# Mutating an antibody against a pentapeptide repeat protein

A tryptophan near the C-terminus marked one end of this site on a pentapeptide repeat-containing protein from an unclassified Halodesulfovibrio. Other aromatic residues lay nearby, and polar and charged ones made up most of the rest.

Target: MRQSHFELLSNGSRAWNNWRNEYPEVEPDLSSADLSEKNLSGYNLHSCNLQHATLANCDLQDVNLTNANLEGANLAGSYVYWTTLSNAKICMLQLAKANVWKPIM

Starting antibody Fv: VH: EVQLQESGPGLVKPGGSLSLSCAASGFTFSNYYFSWVRQTPERGLEWVAYINTSDNTYYAPSTVKGRFTVSRDNAKNTLYLQMNSLTSEDTAVYYCAATGRKYAFAYVYWGQGTLVTVSS VL: DIQMTQSPASLSASVGDRVTITCRASENIKKYLAWYQQKPGKSPKLLVYNANNLQEGVPSRFSGSGSGTDFSLTISSLQPEDFATYYCQHGDRRSITFGSGTKLEIK

Predicted complex (target, then binder):
């Protein structure tokens, strides 16, 4: 994980999404990050490296995870409501542990 | 104590505009999703607009599309509904309502409602 | 869009009765159904979310059941304060839909 990216995430969705729009070529490194119980609703996490991250009990409603790498990530108890997972590296077993409603695949 | 309170009642002529606000207290406003829901005896409860924690918005497609705009100000703990091009069919009691991650679009907190009357 | 068919439209019952109100969704909505109580001149009050989770502060005589398309709200022993209109509701960000209501009246 890159510490500067993790800290920027903590500044809230407006700051994060503005940065993503300004630098769309950047692929944030949040690998192995502990994001448990965070409210990430509406965050633009496209192409993020989330390998082995802890997303347990996260609010992922309306999150964009297009092309994100979620291999080994823990999604247990998270809220995957209208979450965009198009081309994400994720397996069905990881989703089976989450609260899922109409993900965009 | 959780409280949602809509702005006071409004009377407007057809074709006119009105802005509603909803002041919130007693919970972490920035963690909640909000809807505007309206009610008449004839049509019952009818969803109007929705906004999430990152300002993504969705609207009831056939009744309010293009005429209404929902917004939020997290610094002021306030939800807004801008209503334009009003018709008599928009006459209703308007509620603001809050939901969160565990409620899956069930609305746990409601305002007391405010009457909007569209009449010549 | 998902349609919610609620029945009966009205119901007369006495204090102490067991009553059951039903709601049918036009498609499989898993557990994502809520029940509300509304008294005249008041806003709706959440009773049950996720089909069978009782909201904090709601008396235990209320219970919800069902999954998929068929759901019910049961009041095990009706109290004077329970005479109200009851609504079911399902939603996602595209479609938030309420049933037409069941008016529960004192007999």
């Amino acid at each position: 994980m890159r510490q500067s990216h993790f800290e920027l995430l903590s500044n809230g969705s407006r700051a994060w999404n503005n940065w993503r729009n300004e630098y769309p070529e950047v692929e944030p490194d949040l690998s192995s990050a502990d994001l448990s119980e965070k409210n990430l609703s509406g965050y633009n996490l496209h192409s993020c490296n989330l390998q082995h991250a802890t997303l347990a009990n996260c609010d992922l409603q309306d999150v964009n995870l297009t092309n994100a790498n979620l291999e080994g990530a823990n999604l247990a108890g998270s809220y995957v409501y209208w979450t965009t997972l198009s081309n994400a590296k994720i397996c069905m077993l990881q989703l089976a542990k989450a609260n899922v409603w109409k993900p965009i695949m | 104590e959780v409280q949602l309170q809509e702005s006071g009642p409004g009377l407007v002529k057809p074709g006119g505009s009105l802005s509603l606000s909803c002041a919130a207290s007693g919970f972490t406003f920035s963690n909640y999703y909000f809807s505007w829901v309206r009610q008449t005896p004839e049509r019952g409860l009818e969803w109007v607009a929705y906004i999430n924690t990152s300002d993504n918005t969705y609207y009831a497609p056939s009744t309010v599309k293009g005429r209404f705009t929902v917004s939020r100000d997290n610094a002021k703990n306030t939800l807004y509904l801008q209503m334009n091009s009003l018709t008599s069919e928009d006459t209703a009691v308007y509620y603001c309502a809050a939901t969160g991650r565990k409620y899956a679009f069930a609305y746990v907190y409601w305002g007391q409602g405010t009457l909007v009357t569209v009449s010549s | 869009d998902i349609q919610m068919t609620q029945s009966p439209a009205s119901l007369s019952a006495s204090v102490g009765d067991r009553v059951t109100i039903t709601c049918r969704a036009s498609e499989n909505i898993k557990k994502y159904l809520a029940w509300y109580q509304q008294k005249p001149g008041k806003s709706p009050k959440l009773l049950v979310y996720n089909a069978n989770n009782l909201q904090e502060g709601v008396p235990s005589r209320f219970s919800g059941s069902g999954s998929g398309t068929d759901f019910s709200l049961t009041i095990s022993s009706l109290q004077p304060e329970d005479f109200a209109t009851y609504y079911c509701q399902h939603g996602d960000r595209r479609s938030i839909t309420f049933g037409s209501g069941t008016k529960l009246e004192i007999k």

Every structure and outcome here was computed, and none was confirmed by experiment. Antibody residues carry H: (heavy) or L: (light) and are numbered sequentially along each chain, while target residues have no prefix. Each trial was built on the best design so far and compared with it.

## Trial 1: tryptophan in place of L:Asn28, tyrosine in place of L:Asp92, glutamate in place of L:Arg93

In CDR-L1, L:Asn28 grazed Trp101. In CDR-L3, L:Asp92 lay against Trp82 and Trp101, hydrogen-bonded to the latter and paired with Lys102, while L:Arg93 touched Trp82 and paired with Asp62.

The short version: much worse predicted binding. The variant had no reliable pose and was dropped. Crowding or lost salt bridges may have contributed.

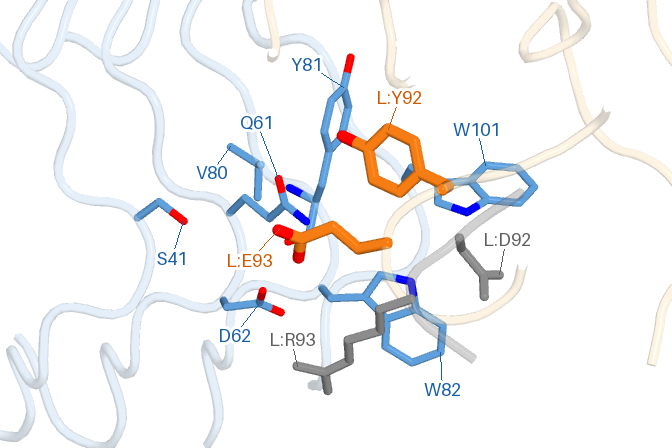
Tyrosine at L:92 and glutamate at L:93, overlaid on the earlier pose near Asp62, Trp82 and Trp101, with old side chains gray, new ones orange and target residues blue. Only one of the repeated predictions is pictured each time, with dashes for its possible hydrogen bonds; some don't hold up in repeat predictions, and the text doesn't count them.

## Trial 2: isoleucine in place of H:Tyr33, asparagine in place of L:Glu27, glycine in place of L:Asp92

H:Tyr33, in CDR-H1, rested on Ser41 and Gln61 and hydrogen-bonded to Asp59. L:Glu27, in CDR-L1, shared Lys102 with L:Asp92, which also met both tryptophans.

It seemed from the prediction that this variant bound far less strongly, and it was discarded. Its placement was uncertain, but it lacked both acidic partners of Lys102, and isoleucine offered Asp59 no hydrogen bond.

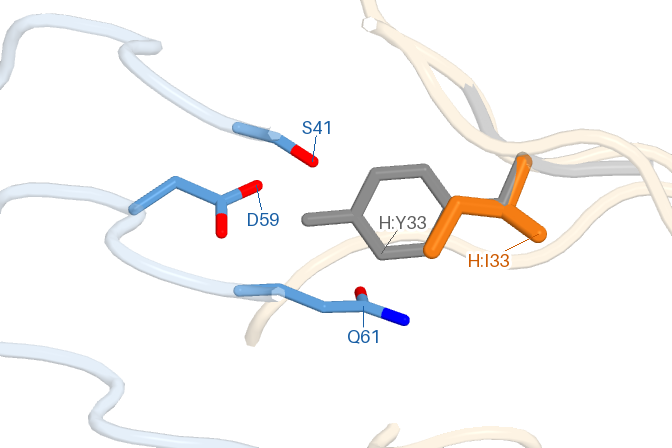
Isoleucine at H:33, overlaid on the earlier pose beside Ser41, Asp59 and Gln61.

## Trial 3: glycine in place of H:Tyr33, tyrosine in place of L:Glu27, valine in place of L:Ile29

H:Tyr33 contacted Ser41, Asp59 and Gln61. In CDR-L1, L:Glu27 paired with Lys102 and L:Ile29 leaned on Trp101.

These mutations rendered the binder less potent in the prediction and were not kept. Glycine made no lasting contact, and tyrosine and valine only brushed Lys102 and Trp101. Any of these losses could have mattered.

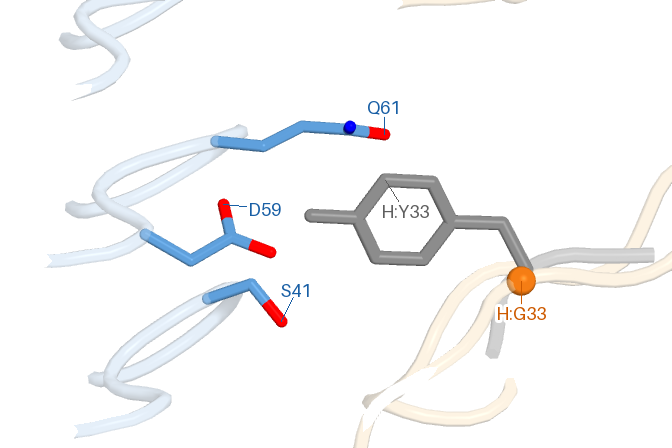
Glycine at H:33 with Ser41, Asp59 and Gln61.

## Trial 4: serine in place of H:Phe105

This CDR-H3 phenylalanine sat against Gln61.

The mutation was expected to weaken the complex, so the starting design stayed. Serine made no stable contact, and H:Tyr33 lost its packing on Ser41 and Gln61. Polar bonds gained elsewhere apparently could not replace the ring.

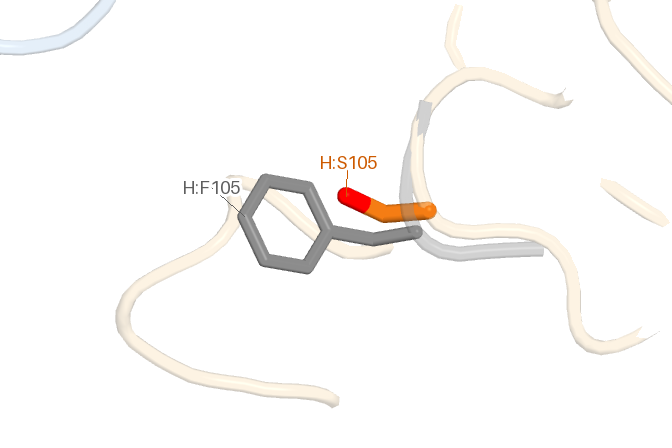
Serine at H:105, with the old binder overlaid on the new pose and no target residue near enough to draw.

## Trial 5: glutamine in place of H:Asn56, alanine in place of H:Arg101, phenylalanine in place of L:Tyr32

H:Asn56, in CDR-H2, skimmed Gly42 and Asp62. H:Arg101, in CDR-H3, lay on Asp59 and Tyr79 and bonded to the backbone of Glu37 and Asn57. L:Tyr32, in CDR-L1, met Tyr81 and Trp101 and bonded to the Val100 backbone.

The predicted binding verdict was an improvement, and all three mutations were carried forward. Glutamine stayed peripheral, while alanine and phenylalanine kept the packing without the backbone bonds. H:Tyr33 gained a bond to Ser41, and L:Glu27 lost Lys102. The lost bonds may scarcely have repaid the cost of shedding water, though no single mutation could be credited.

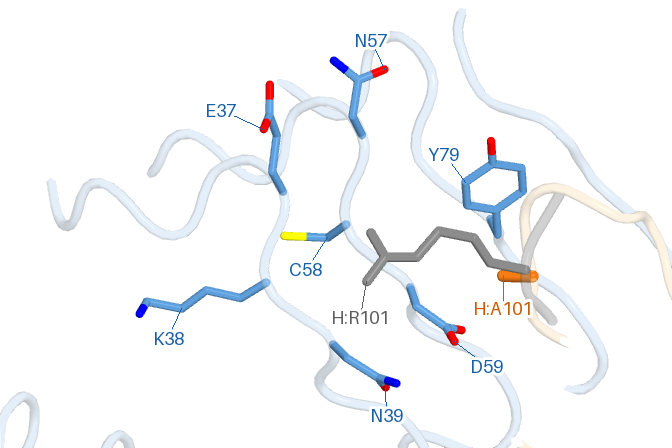
Alanine at H:101 with Glu37, Asn57, Asp59 and Tyr79.

## Trial 6: glycine in place of H:Ala104, alanine in place of L:Asp92, aspartate in place of L:Arg93

H:Ala104, in CDR-H3, grazed Tyr81. L:Asp92 contacted both tryptophans and bonded to Trp101, while L:Arg93 touched Trp82 and paired with Asp62.

With these mutations, the complex was predicted to form much more readily, and this became the best design so far. Glycine made no persistent contact, and aspartate only brushed Trp82. Alanine lay against Trp101 and bonded to it through its backbone. H:Phe105 moved from Gln61 onto both tryptophans, suggesting that the smaller side chains together made room for aromatic packing.

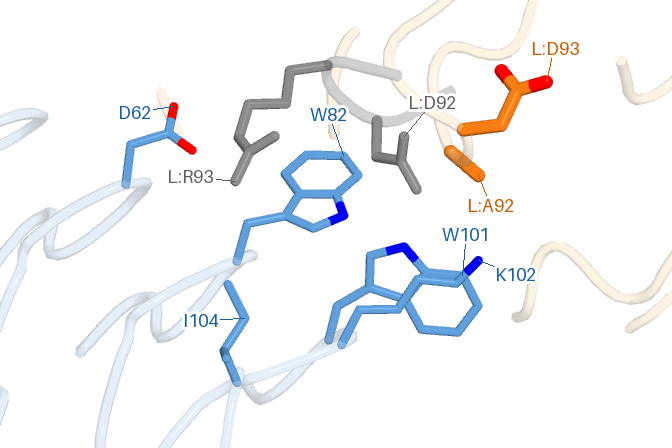
Alanine at L:92 and aspartate at L:93 with Asp62, Trp82, Trp101 and Lys102.

## Trial 7: tyrosine in place of H:Asn52

This CDR-H2 asparagine lightly touched Ser41, Gly42 and Asp62.

In short, predicted binding was worse, and asparagine stayed. Tyrosine pressed on Ser41 and Asp62 and bonded to the latter, but H:Tyr50 lost its bond to Gln61, and H:Thr53 those to Ser13 and Ser41. The ring probably displaced its neighbours.

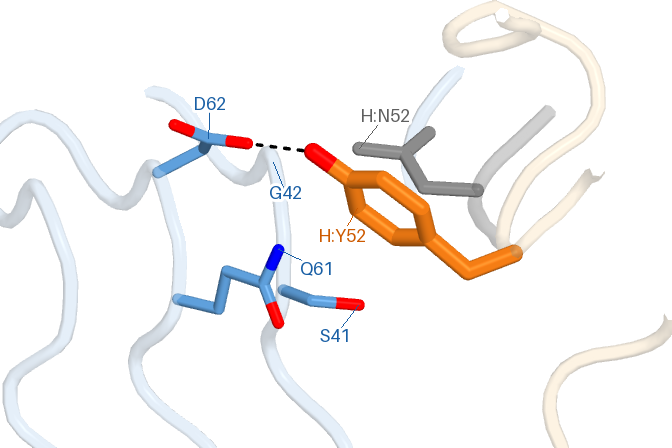
Tyrosine at H:52 with Ser41, Gly42, Gln61 and Asp62.

## Trial 8: glycine in place of H:Lys102

This CDR-H3 lysine made only glancing contact with Tyr79.

The modelled variant seemed to bind far less strongly and was set aside. Glycine still grazed Tyr79, and H:Asn52 gained a bond to Asp62, so the contacts did not explain the result.

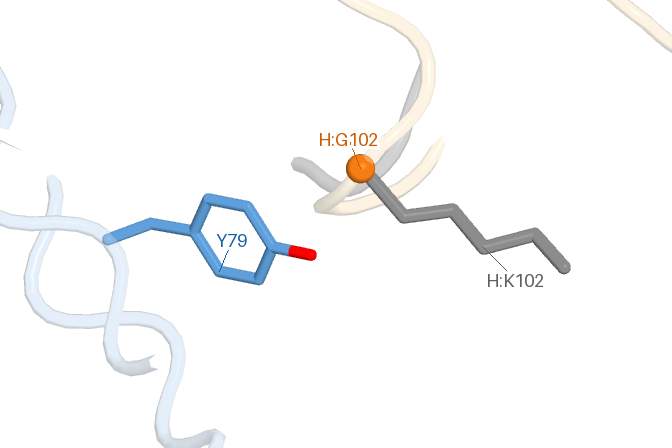
Glycine at H:102 beside Tyr79.

## Trial 9: aspartate in place of H:Thr53

In CDR-H2, H:Thr53 bonded to the Ser41 backbone and, through its own backbone, to Ser13.

Aspartate made the binder much less potent in the prediction and was not retained. It bonded to Asn39 and Ser41, but H:Asn31 lost Asn39, H:Ser54 left Gly42 and H:Phe105 left Trp101. Accommodating the charge may have shifted the wider interface.

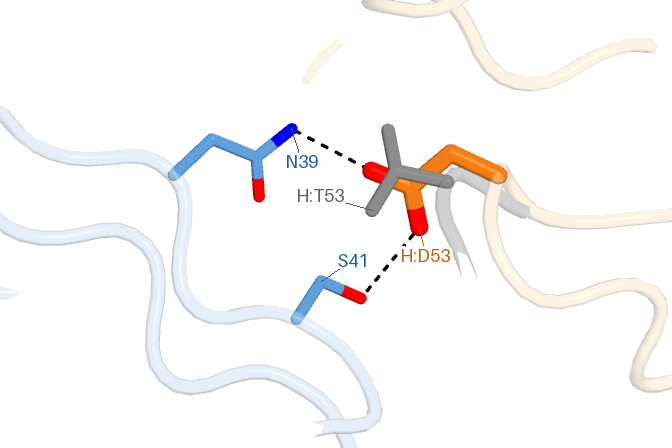
Aspartate at H:53 with Asn39 and Ser41.

## Trial 10: tryptophan in place of H:Asp55, arginine in place of H:Gln56, valine in place of H:Lys102

H:Asp55, in CDR-H2, formed a salt bridge with Arg14. H:Gln56 skimmed Gly42 and Asp62, and H:Lys102 grazed Tyr79.

This set was expected to weaken the complex greatly and was dropped. Tryptophan lay against Arg14, arginine against Asp62, and valine brushed Tyr79. Losing the Arg14 salt bridge was one plausible cause, as were removing the lysine and H:Phe105 leaving Trp101.

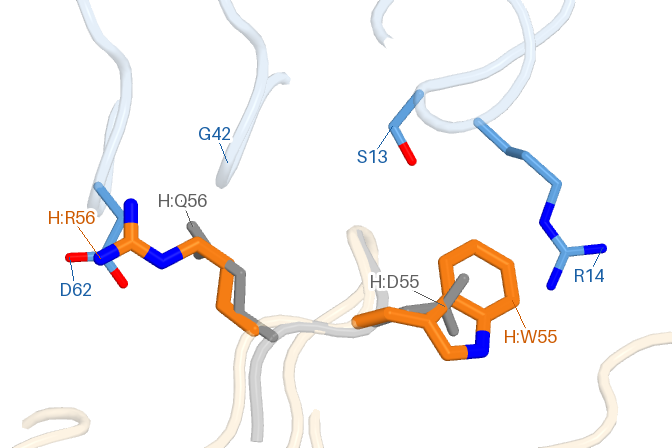
Tryptophan at H:55 and arginine at H:56 with Ser13, Arg14, Gly42 and Asp62.

## Trial 11: histidine in place of H:Tyr33

The tyrosine now bonded to Ser41 and Asp59 and rested on Ser41 and Gln61.

The computed verdict was improved binding, and histidine was carried forward. It kept only the Asp59 bond, and H:Thr53 lost its bond to Ser41. A compact ring may have suited this polar patch while still serving Asp59, which isoleucine and glycine could not.

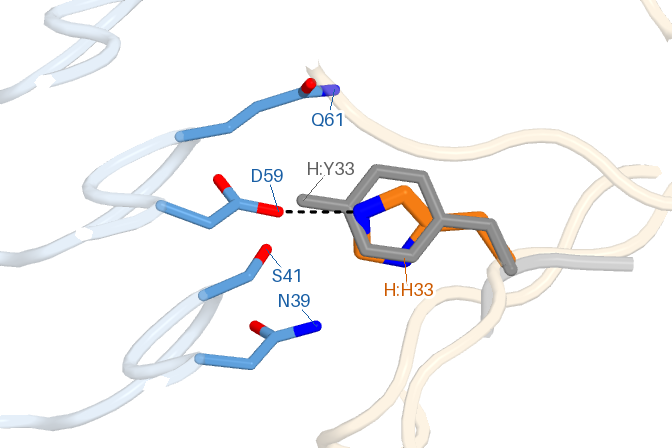
Histidine at H:33 with Asn39, Ser41, Asp59 and Gln61.

## Trial 12: proline in place of H:Phe105

The phenylalanine now nestled among Tyr81, Trp82 and Trp101.

With proline, the complex was predicted to form much less readily, so phenylalanine stayed. Proline reached only Tyr81, and the bonds from L:Ala92 to Trp101 and H:Tyr50 to Gln61 disappeared. Like serine, it was probably too small to replace the ring.

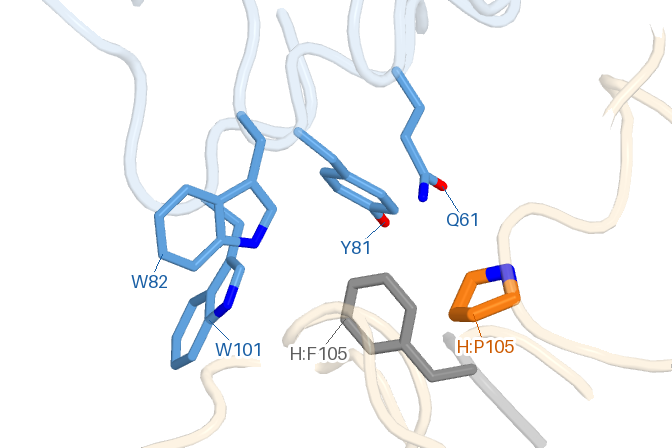
Proline at H:105 with Gln61, Tyr81, Trp82 and Trp101.

## Trial 13: glycine in place of H:Tyr58, tryptophan in place of L:Lys30, isoleucine in place of L:Ala92

H:Tyr58, in CDR-H2, brushed Asp62. L:Lys30, in CDR-L1, bonded to the Val100 backbone and flanked Trp101, which L:Ala92 also touched and bonded to.

The short version: far worse predicted binding, and nothing was kept. Glycine lost contact. Both larger residues met Trp101 without the former hydrogen bonds, and may have crowded H:Phe105, which left it.

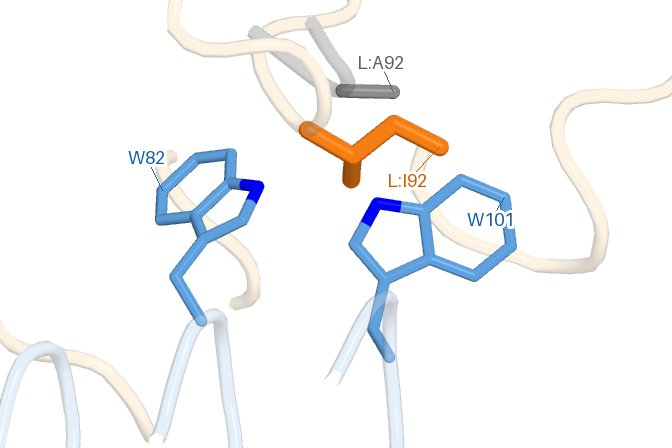
Isoleucine at L:92 with Trp82 and Trp101.

## Trial 14: isoleucine in place of L:Lys30, aspartate in place of L:Ala92, proline in place of L:Arg94

L:Lys30 and L:Ala92 held Val100 and Trp101. L:Arg94, in CDR-L3, paired with Asp62 and lay on Trp82.

The prediction suggested much weaker binding, and the variant was discarded. No dependable pose emerged, though neither isoleucine nor proline could have supplied the old side-chain bonds.

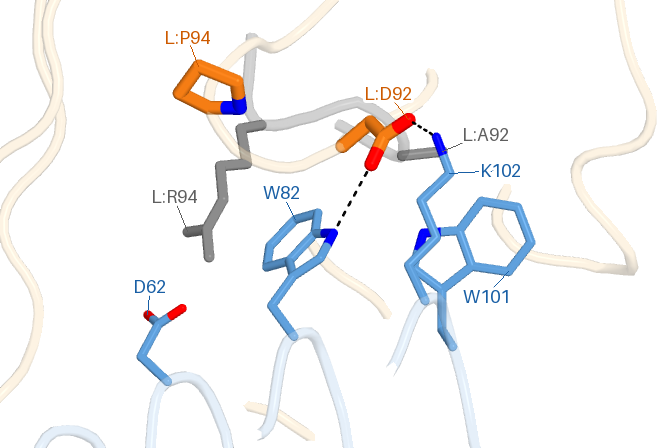
Aspartate at L:92 and proline at L:94 with Asp62, Trp82, Trp101 and Lys102.

## Trial 15: glutamate in place of H:Tyr50, isoleucine in place of H:Thr53, lysine in place of H:Ser54

In CDR-H2, H:Tyr50 bonded to Gln61 and H:Thr53 to Asn39. H:Ser54 sat on Gly42 and bonded to Ser13 and the Ser41 backbone.

These mutations left the binder far less potent in the prediction and were not adopted. The pose was unresolved, perhaps because all three bonding hydroxyls were gone.

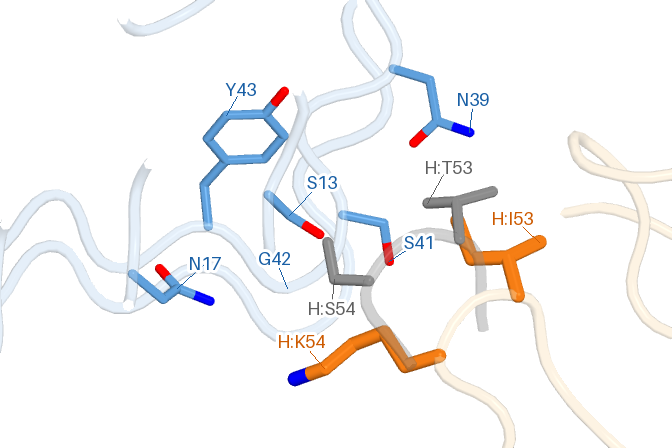
Lysine at H:54 and isoleucine at H:53 with Ser13, Asn39, Ser41 and Gly42.

## The resulting design

The best design overall came from trial 11 and included the mutations of trials 5 and 6. It had a confidently modelled interface and far better predicted binding than the start.

Final Fv: VH: EVQLQESGPGLVKPGGSLSLSCAASGFTFSNYHFSWVRQTPERGLEWVAYINTSDQTYYAPSTVKGRFTVSRDNAKNTLYLQMNSLTSEDTAVYYCAATGAKYGFAYVYWGQGTLVTVSS VL: DIQMTQSPASLSASVGDRVTITCRASENIKKFLAWYQQKPGKSPKLLVYNANNLQEGVPSRFSGSGSGTDFSLTISSLQPEDFATYYCQHGADRSITFGSGTKLEIK

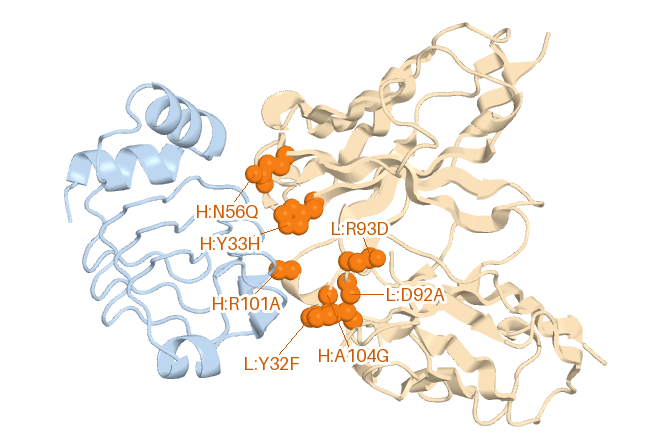
The final complex, with the target pale blue, the binder pale orange and side chains differing from the start as orange spheres.

## What the predictions favored

Around Tyr81, Trp82 and Trp101, the predictions favored aromatic rings at H:105 and L:32 and a small alanine at L:92. L:Lys30 held the Val100 backbone, and L:Arg94 served Asp62 and Trp82. The light-chain preferences rested on combined mutations and were less certain.

The polar side favored histidine at H:33 for Asp59, hydroxyls at H:50, H:53 and H:54 for Gln61, Asn39, Ser13 and Ser41, and an acid at H:55 for Arg14. Of these, only H:33 and H:53 were mutated alone. Alanine sufficed at H:101, against Asp59 and Tyr79.

The changes to avoid were shrinking H:Phe105, putting a bulky ring at H:52 or an acid at H:53, and replacing H:Lys102, despite its slight contact. New contacts tended not to help predicted binding when they displaced established ones.